Designing a nanobody against a bacterial ankyrin repeat domain-containing protein

The target was a bacterial ankyrin repeat domain-containing protein, or possibly one domain of it: MNRTLVEDFVIYAHSDLDMTKKLLEREPMLINAMMDWGGGDWETALGGASHMGRKDIVGFLLEKGARIDIFCATMMGQLEAVRSFLTLQPKLIDSRGPHGFNLHFHAQLAGNEADRMVEYLQSIKRIELRPNPFAKPPSS

The binder started as this nanobody, numbered sequentially along its chain: EVQLVESGGGLVQPGRSLTLSCAASGFRISIAAMGWYRQAPGKQRELVAAIYSTLTYYADSVKGRFTISRDNAKNSIYLQMNSLRPEDTALYYCAAEDVITKKTYWGQGTQVTVSS

A model of the two together, with the target as the first chain:
């Protein structure tokens, strides 16, 4: 599979449902393809759509066979699924998704379910929520 | 090449409004963390407002007065600044963070001066 095609698919899945559909129609094997950004940062299309809060793109990818993970389940507000993941693998509470986004960050994107999901995760491990979306302080 | 170009600064009287604009080129803002920073003379640069997907952030000093917005079609973000105070006087910078590389890009800044 062409690395450039995988990269394009993963990037489009962050924000562009129409291009995501078009690329997947042309190459169905992209559905679970993983982009290696370097430094241990691996990302699928589902991962990109998840940390961007794009429930429409996530819904499309899941329908087409994308393998759900705990980060996606968290962003989608699926409390019972997240509970089951953490029961099976408690250390996932400390895990980082693509680009270092943690579970609590994904929960903040859950729309109507965000308050409930954040409350649940905070009950397991209390952390300072990221009130601003920038990863590092600005340099001048 | 990534470029951020701010506009809309100026001199205004206290209590009035301004809208700042930031046009981005060389990347899509829809997949970036975007924000406004400001730096007053003798002070450190501070984050004023930011937007990422559906998440917004405002510094306490501007909550309820400033609104950040995004127009993906124009690849631009905006800062609506209402009820301006002399303390809001600063050079305002647009910033973008690529969420993949974590690289931050800066505009040149636009001056906002609030005085009688």
């Amino acid at each position: 599979m062409n690395r450039t095609l995988v990269e394009d698919f993963v990037i489009y899945a962050h924000s562009d449902l129409d291009m995501t559909k078009k690329l997947l129609e042309r190459e169905p094997m992209l559905i679970n393809a993983m982009m290696d950004w370097g430094g241990g940062d691996w990302e699928t299309a589902l991962g990109g759509a998840s940390h961007m809060g794009r429930k429409d793109i996530v819904g499309f990818l899941l329908e087409k066979g994308a393998r759900i993970d705990i980060f996606c389940a968290t962003m989608m507000g699926q409390l019972e699924a997240v509970r089951s993941f953490l029961t099976l693998q408690p250390k996932l509470i400390d895990s980082r998704g693509p680009h270092g986004f943690n579970l609590h960050f994904h929960a903040q994107l859950a729309g109507n379910e965000a308050d409930r999901m954040v409350e649940y995760l905070q009950s397991i491990k209390r952390i300072e929520l990221r009130p601003n979306p920038f990863a590092k302080p600005p340099s001048s | 090449e990534v470029q951020l170009v701010e506009s809309g600064g100026g001199l205004v009287q206290p209590g009035r409004s301004l809208t700042l604009s930031c046009a981005a080129s060389g990347f899509r803002i829809s997949i970036a963390a975007m924000g406004w920073y400001r730096q007053a003379p003798g002070k450190q640069r501070e984050l004023v407002a930011a937007i990422y997907s559906t998440l917004t952030y405002y510094a306490d000093s501007v909550k309820g007065r400033f609104t950040i917005s995004r127009d993906n079609a124009k690849n631009s973000i905006y800062l609506q600044m209402n009820s301006l105070r002399p303390e809001d006087t600063a050079l305002y910078y647009c910033a973008a963070e690529d969420v993949i590389t974590k690289k931050t890009y800066w505009g040149q800044g636009t001056q906002v001066t609030v005085s009688s």

All structures and effects described here were computed, not measured, and real binding may differ.

1. The first mutant had valine in place of the binder's Tyr52, threonine in place of Ser53 and glutamine in place of Tyr57, all in CDR2. Tyr52 had hydrogen-bonded to target His51 and nestled among Met52, Phe101, Phe105 and Pro133. Ser53 had bonded to target Met52's backbone, and Tyr57 had touched Pro131 and Asn132. Predicted binding was far weaker, with no reliable placement of the nanobody. Removing both aromatic rings may have cost too much contact.

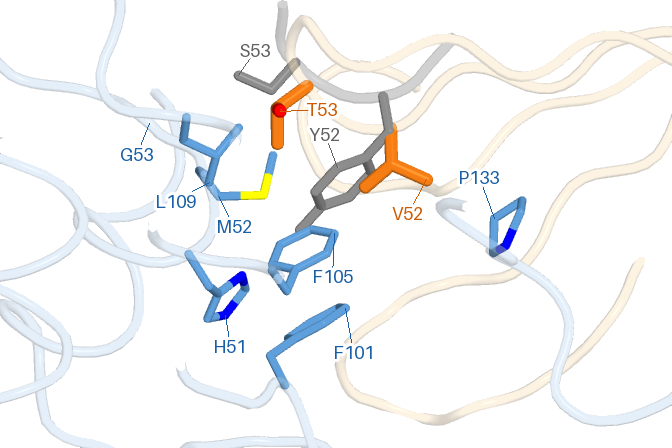
Valine and threonine (orange) in place of Tyr52 and Ser53 (gray), with target residues including His51, Met52 and Phe101 (blue). These views use one predicted model apiece and draw its polar contacts as dashes; only those that persist from model to model count as bonds in the text.

2. Next came asparagine in place of Arg28, a CDR1 residue that grazed target Tyr12. Predicted binding was essentially unchanged. Asn28 found no lasting contact, suggesting that the arginine had contributed little.

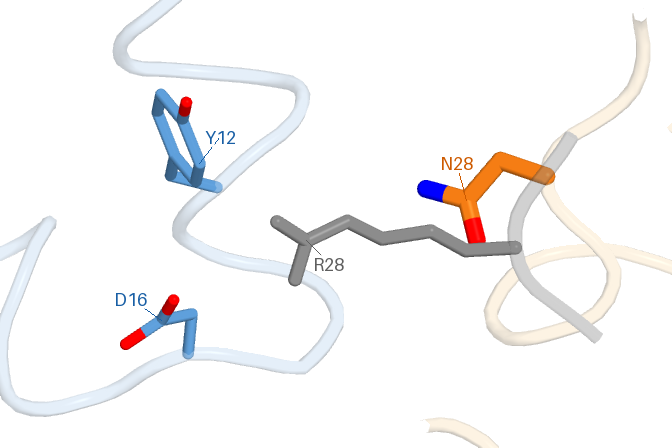
Asparagine in place of Arg28, near target Tyr12 and Asp16.

3. This mutant combined histidine in place of Arg28, tryptophan in place of CDR1's Met34, which brushed target Phe134, and isoleucine in place of Tyr57, which touched target Pro131 and Asn132. The complex was predicted to be about as stable as before. Ile57 met target Arg130 and Asn132, and contacts gained elsewhere may have offset those lost.

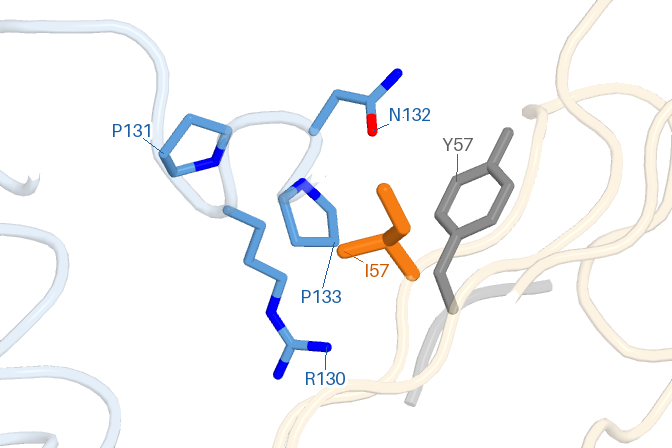
Isoleucine in place of Tyr57, beside target Arg130 through Pro133.

4. Phenylalanine went in place of Tyr52, the partner of target His51; isoleucine in place of CDR2's Leu55, which lay against target Phe105, Gln108 and Leu109; and arginine in place of CDR3's Lys102, bonded to target His99's backbone. The combination was predicted to weaken binding. Arg102 preserved its bond, but Phe52 lost the bonds to His51 and Ile55 lost Gln108. Either loss could have mattered.

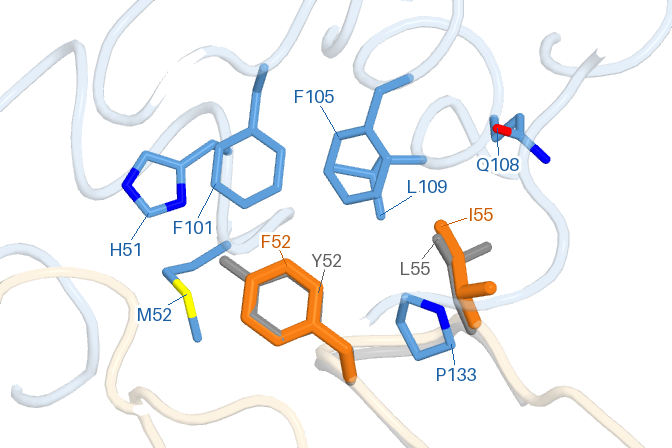
Phenylalanine and isoleucine in place of Tyr52 and Leu55, near target His51, Phe105 and Gln108.

5. Threonine stood in place of Val99, a CDR3 residue resting on target Phe101. Predicted binding held roughly steady. Thr99 touched target His99 and Phe101, probably fitting because it resembles valine in shape. The starting design remained the parent, the best so far.

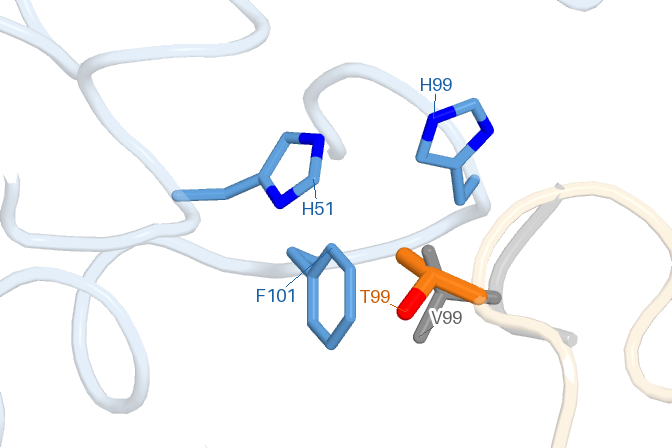
Threonine in place of Val99, beside target His99 and Phe101.

6. Alanine went in place of Ser53, which touched target Met52 and bonded to its backbone. This was predicted to strengthen binding, and the mutant became the parent. Ala53 kept the contact without the hydrogen bond. Perhaps a small nonpolar group suited the methionine better than a hydroxyl that had to shed water.

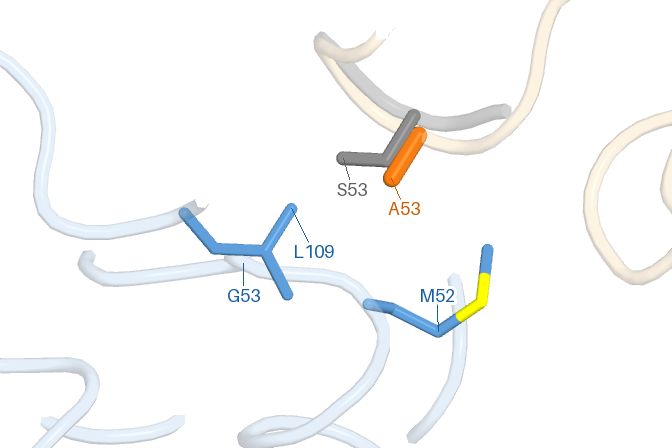
Alanine in place of Ser53, near target Met52, Gly53 and Leu109.

7. This mutant had threonine in place of Met34, leucine in place of Tyr52 and arginine in place of CDR3's Glu97. Met34 had skimmed target Phe134, Glu97 had leaned on it, and Tyr52 had engaged target His51 and the neighboring hydrophobic patch. Predicted binding was stronger, and all three replacements were carried forward. Leu52 retained target Phe101 and Phe105, Arg97 hydrogen-bonded to the backbone of target Phe134 and Ala135, and the backbone of binder Thr56 bonded to target Arg130. These gains may have outweighed losing His51, though no single replacement could be credited.

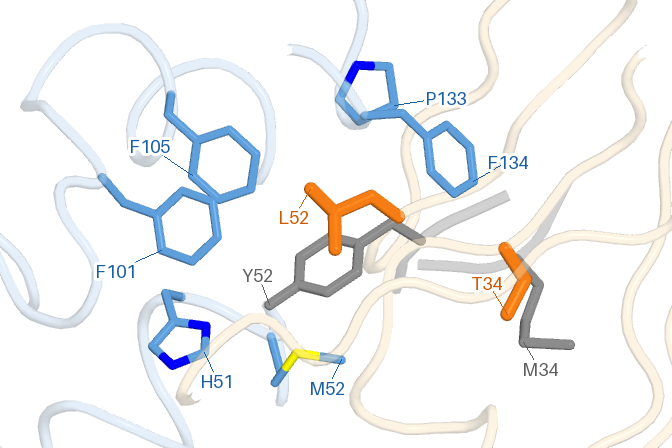
Leucine and threonine in place of Tyr52 and Met34, with target Phe101, Phe105 and Phe134.

8. Asparagine went in place of Arg28 and arginine in place of CDR3's Lys103, both without stable contacts, alongside phenylalanine in place of Tyr57, which now lay on target Arg130, Pro131 and Pro133. Together they were predicted to boost binding, and all entered the parent. Phe57 kept the same partners, Asn28 grazed target Ser15, and Arg103 stayed free. Binder Ile31 gained target Met52, Leu55 reached Arg130, and Arg97 bonded to Pro133's backbone, suggesting a snugger overall fit.

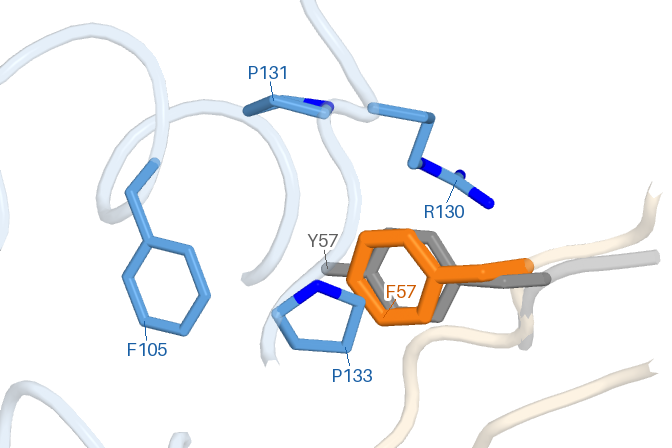
Phenylalanine in place of Tyr57, beside target Arg130, Pro131 and Pro133.

9. Aspartate was tried in place of Asn28, which only brushed target Ser15. It was predicted to destabilize the complex severely, and no dependable binding arrangement emerged. So light a contact did not explain this. Since arginine, histidine and asparagine had been tolerated, the negative charge may have been responsible, perhaps repelled by target Asp16.

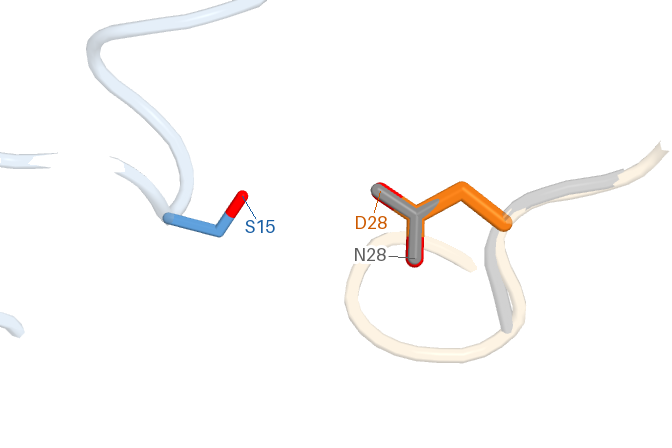
Aspartate in place of Asn28, overlaid on the parent's pose near target Ser15.

10. Here aspartate stood in place of Leu52, glutamine in place of CDR2's Thr54 and isoleucine in place of Val99. On the target, Leu52 had touched Phe101 and Phe105, Thr54 had skimmed Leu109, and Val99 had met His99 and Phe101. Predicted binding was much weaker. Gln54 bonded to target Gly53's backbone, but Asp52 touched only Pro133, and Ile99 lost Phe101. A charge facing those aromatic rings was a likely liability.

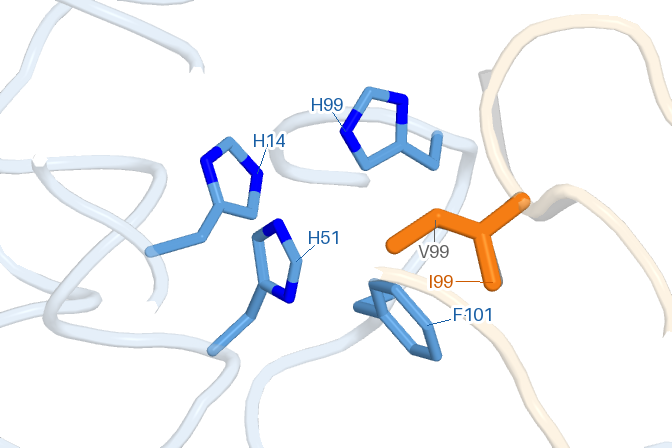
Isoleucine in place of Val99, near target His99 and Phe101.

11. Tyrosine went in place of both Leu55 and Phe57, with asparagine in place of Val99. Leu55 had spanned target Phe105, Gln108, Leu109 and Arg130, Phe57 had followed the target loop around Pro131, and Val99 had touched His99 and Phe101. The set was predicted to diminish binding sharply. Tyr55 bonded to the loop's backbone but left Gln108 and Leu109, Tyr57 traded Arg130 for Asn132, and Asn99 lost Phe101. New hydrogen bonds apparently could not repay the lost nonpolar contact.

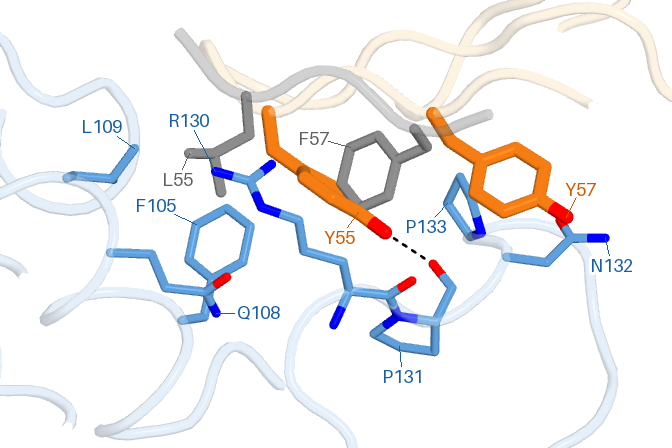
Tyrosines in place of Leu55 and Phe57, with target Phe105, Leu109, Arg130 and Pro131.

12. This mutant carried tyrosine in place of Thr34, which grazed target Phe134, and isoleucine in place of both Leu52 and Phe57, the respective partners of target Phe101 and Phe105 and of the Pro131 loop. Predicted binding was far weaker, and the nanobody's position was uncertain. Bulk at 34 and isoleucine at 57 had been tolerated in an earlier parent, so suspicion fell tentatively on Ile52, which branches near the backbone.

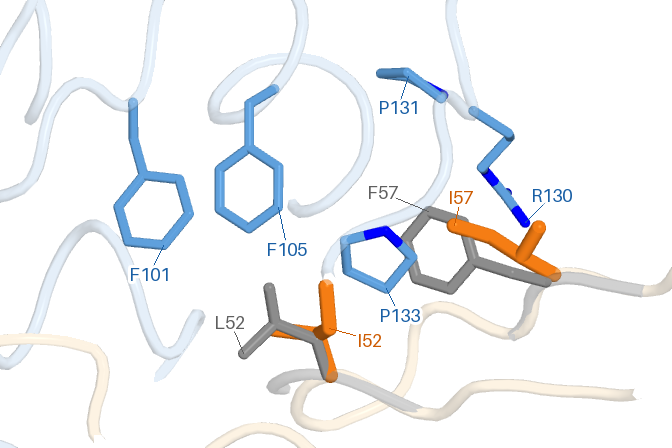
Isoleucines in place of Leu52 and Phe57, overlaid on the parent's pose near target Phe101, Phe105 and Pro131.

13. Leucine went in place of CDR2's Ala50, which sat against target Pro133 and Phe134; valine in place of Leu55, on the target's Phe105 helix; and serine in place of CDR3's Ala96, which skimmed Phe134. These were predicted to destabilize the complex greatly, leaving no trustworthy contacts to inspect. Leu50 may have crowded the loop, or Val55 fallen short of the helix.

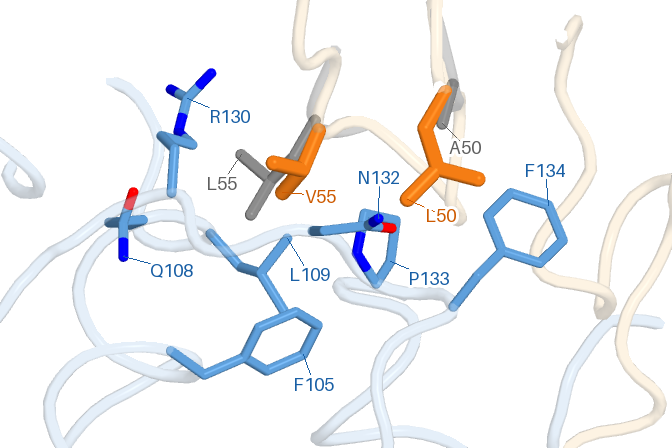
Valine and leucine in place of Leu55 and Ala50, overlaid on the parent's pose near target Phe105, Pro133 and Phe134.

14. Alanine stood in place of Gly35, a CDR1 residue in faint contact with target Phe134. The replacement was predicted to weaken binding. Ala35 pressed against that ring, but binder Leu47 and Ala50 lost it, and binder Tyr37 lost its bond to target Asn132. The added methyl probably nudged the loop out of its seat.

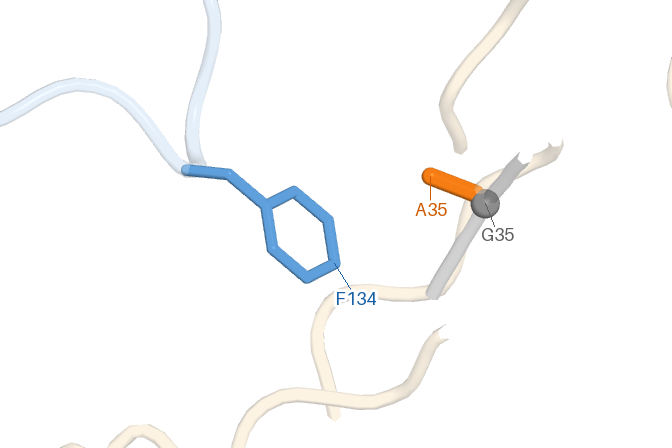
Alanine in place of Gly35, beside target Phe134.

15. Proline went in place of Ile31, which lay in CDR1 against target His14 and Met52. Predicted binding was much weaker, with no convincing docked structure. Proline may have both removed those contacts and distorted CDR1.

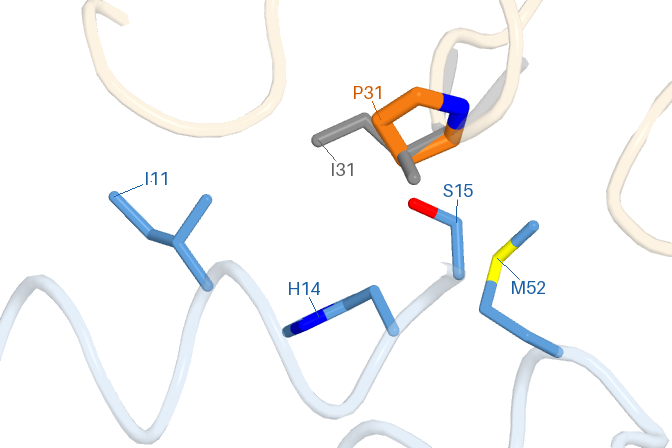
Proline in place of Ile31, overlaid on the parent's pose near target His14 and Met52.

16. Threonine was put in place of CDR1's Ser30, which lightly touched target Ser15 and Met52. Predicted binding hardly moved, and the parent was kept. Thr30 made the same glancing contacts, suggesting room at this edge.

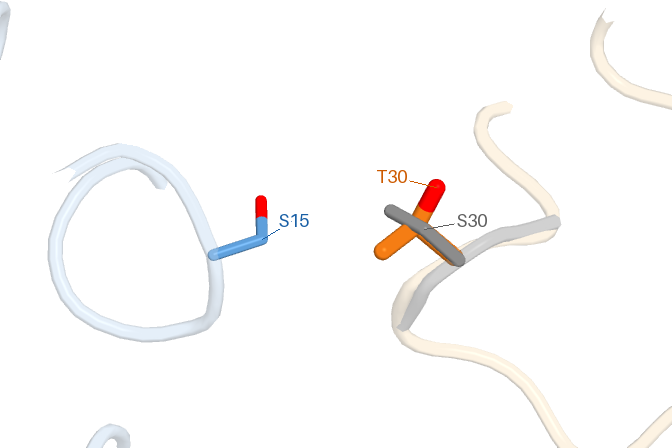
Threonine in place of Ser30, near target Ser15.

The best design was mutant 8, carrying Asn28, Thr34, Leu52, Ala53, Phe57, Arg97 and Arg103. Its interface was modelled with confidence, and its predicted binding was far stronger than at the start: EVQLVESGGGLVQPGRSLTLSCAASGFNISIAATGWYRQAPGKQRELVAAILATLTFYADSVKGRFTISRDNAKNSIYLQMNSLRPEDTALYYCAARDVITKRTYWGQGTQVTVSS

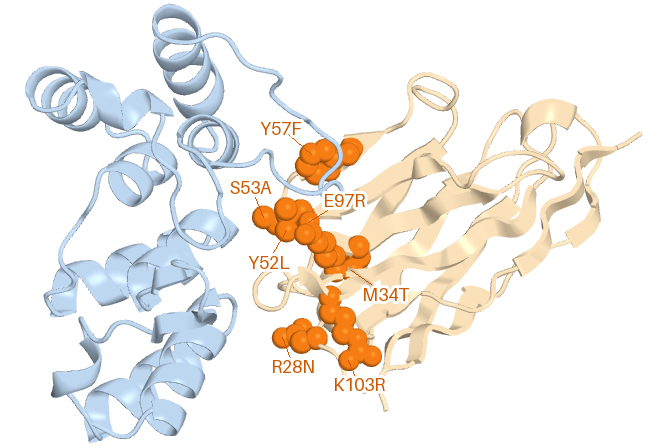
The final complex, with the target pale blue, the binder pale orange and the replaced side chains as orange spheres.

For this target, the predictions favored a closely fitted nonpolar CDR2: leucine at 52 against target Phe101 and Phe105, alanine at 53 against Met52, leucine at 55 along the Phe105 helix, and phenylalanine at 57 on the Pro131 loop. Among the gains, only alanine at 53 was tested alone.

Around target Phe134, they favored small binder residues, Gly35 and Ala50, flanked by framework Tyr37 and Leu47, with Arg97 bonding to the target's backbone. Binder Ile31 supplied nonpolar contact with target His14 and Met52, while binder Val99, Ile100 and Lys102 gathered around target His99.

The predictions disfavored aspartate at binder position 28, proline at 31 and even a methyl at 35. Less certainly, because these came in combinations, they disfavored aspartate at 52, valine or isoleucine at 52 or 55, tyrosine at 55 and bulk at 50. Overall, they appeared to reward a good nonpolar fit more consistently than extra hydrogen bonds.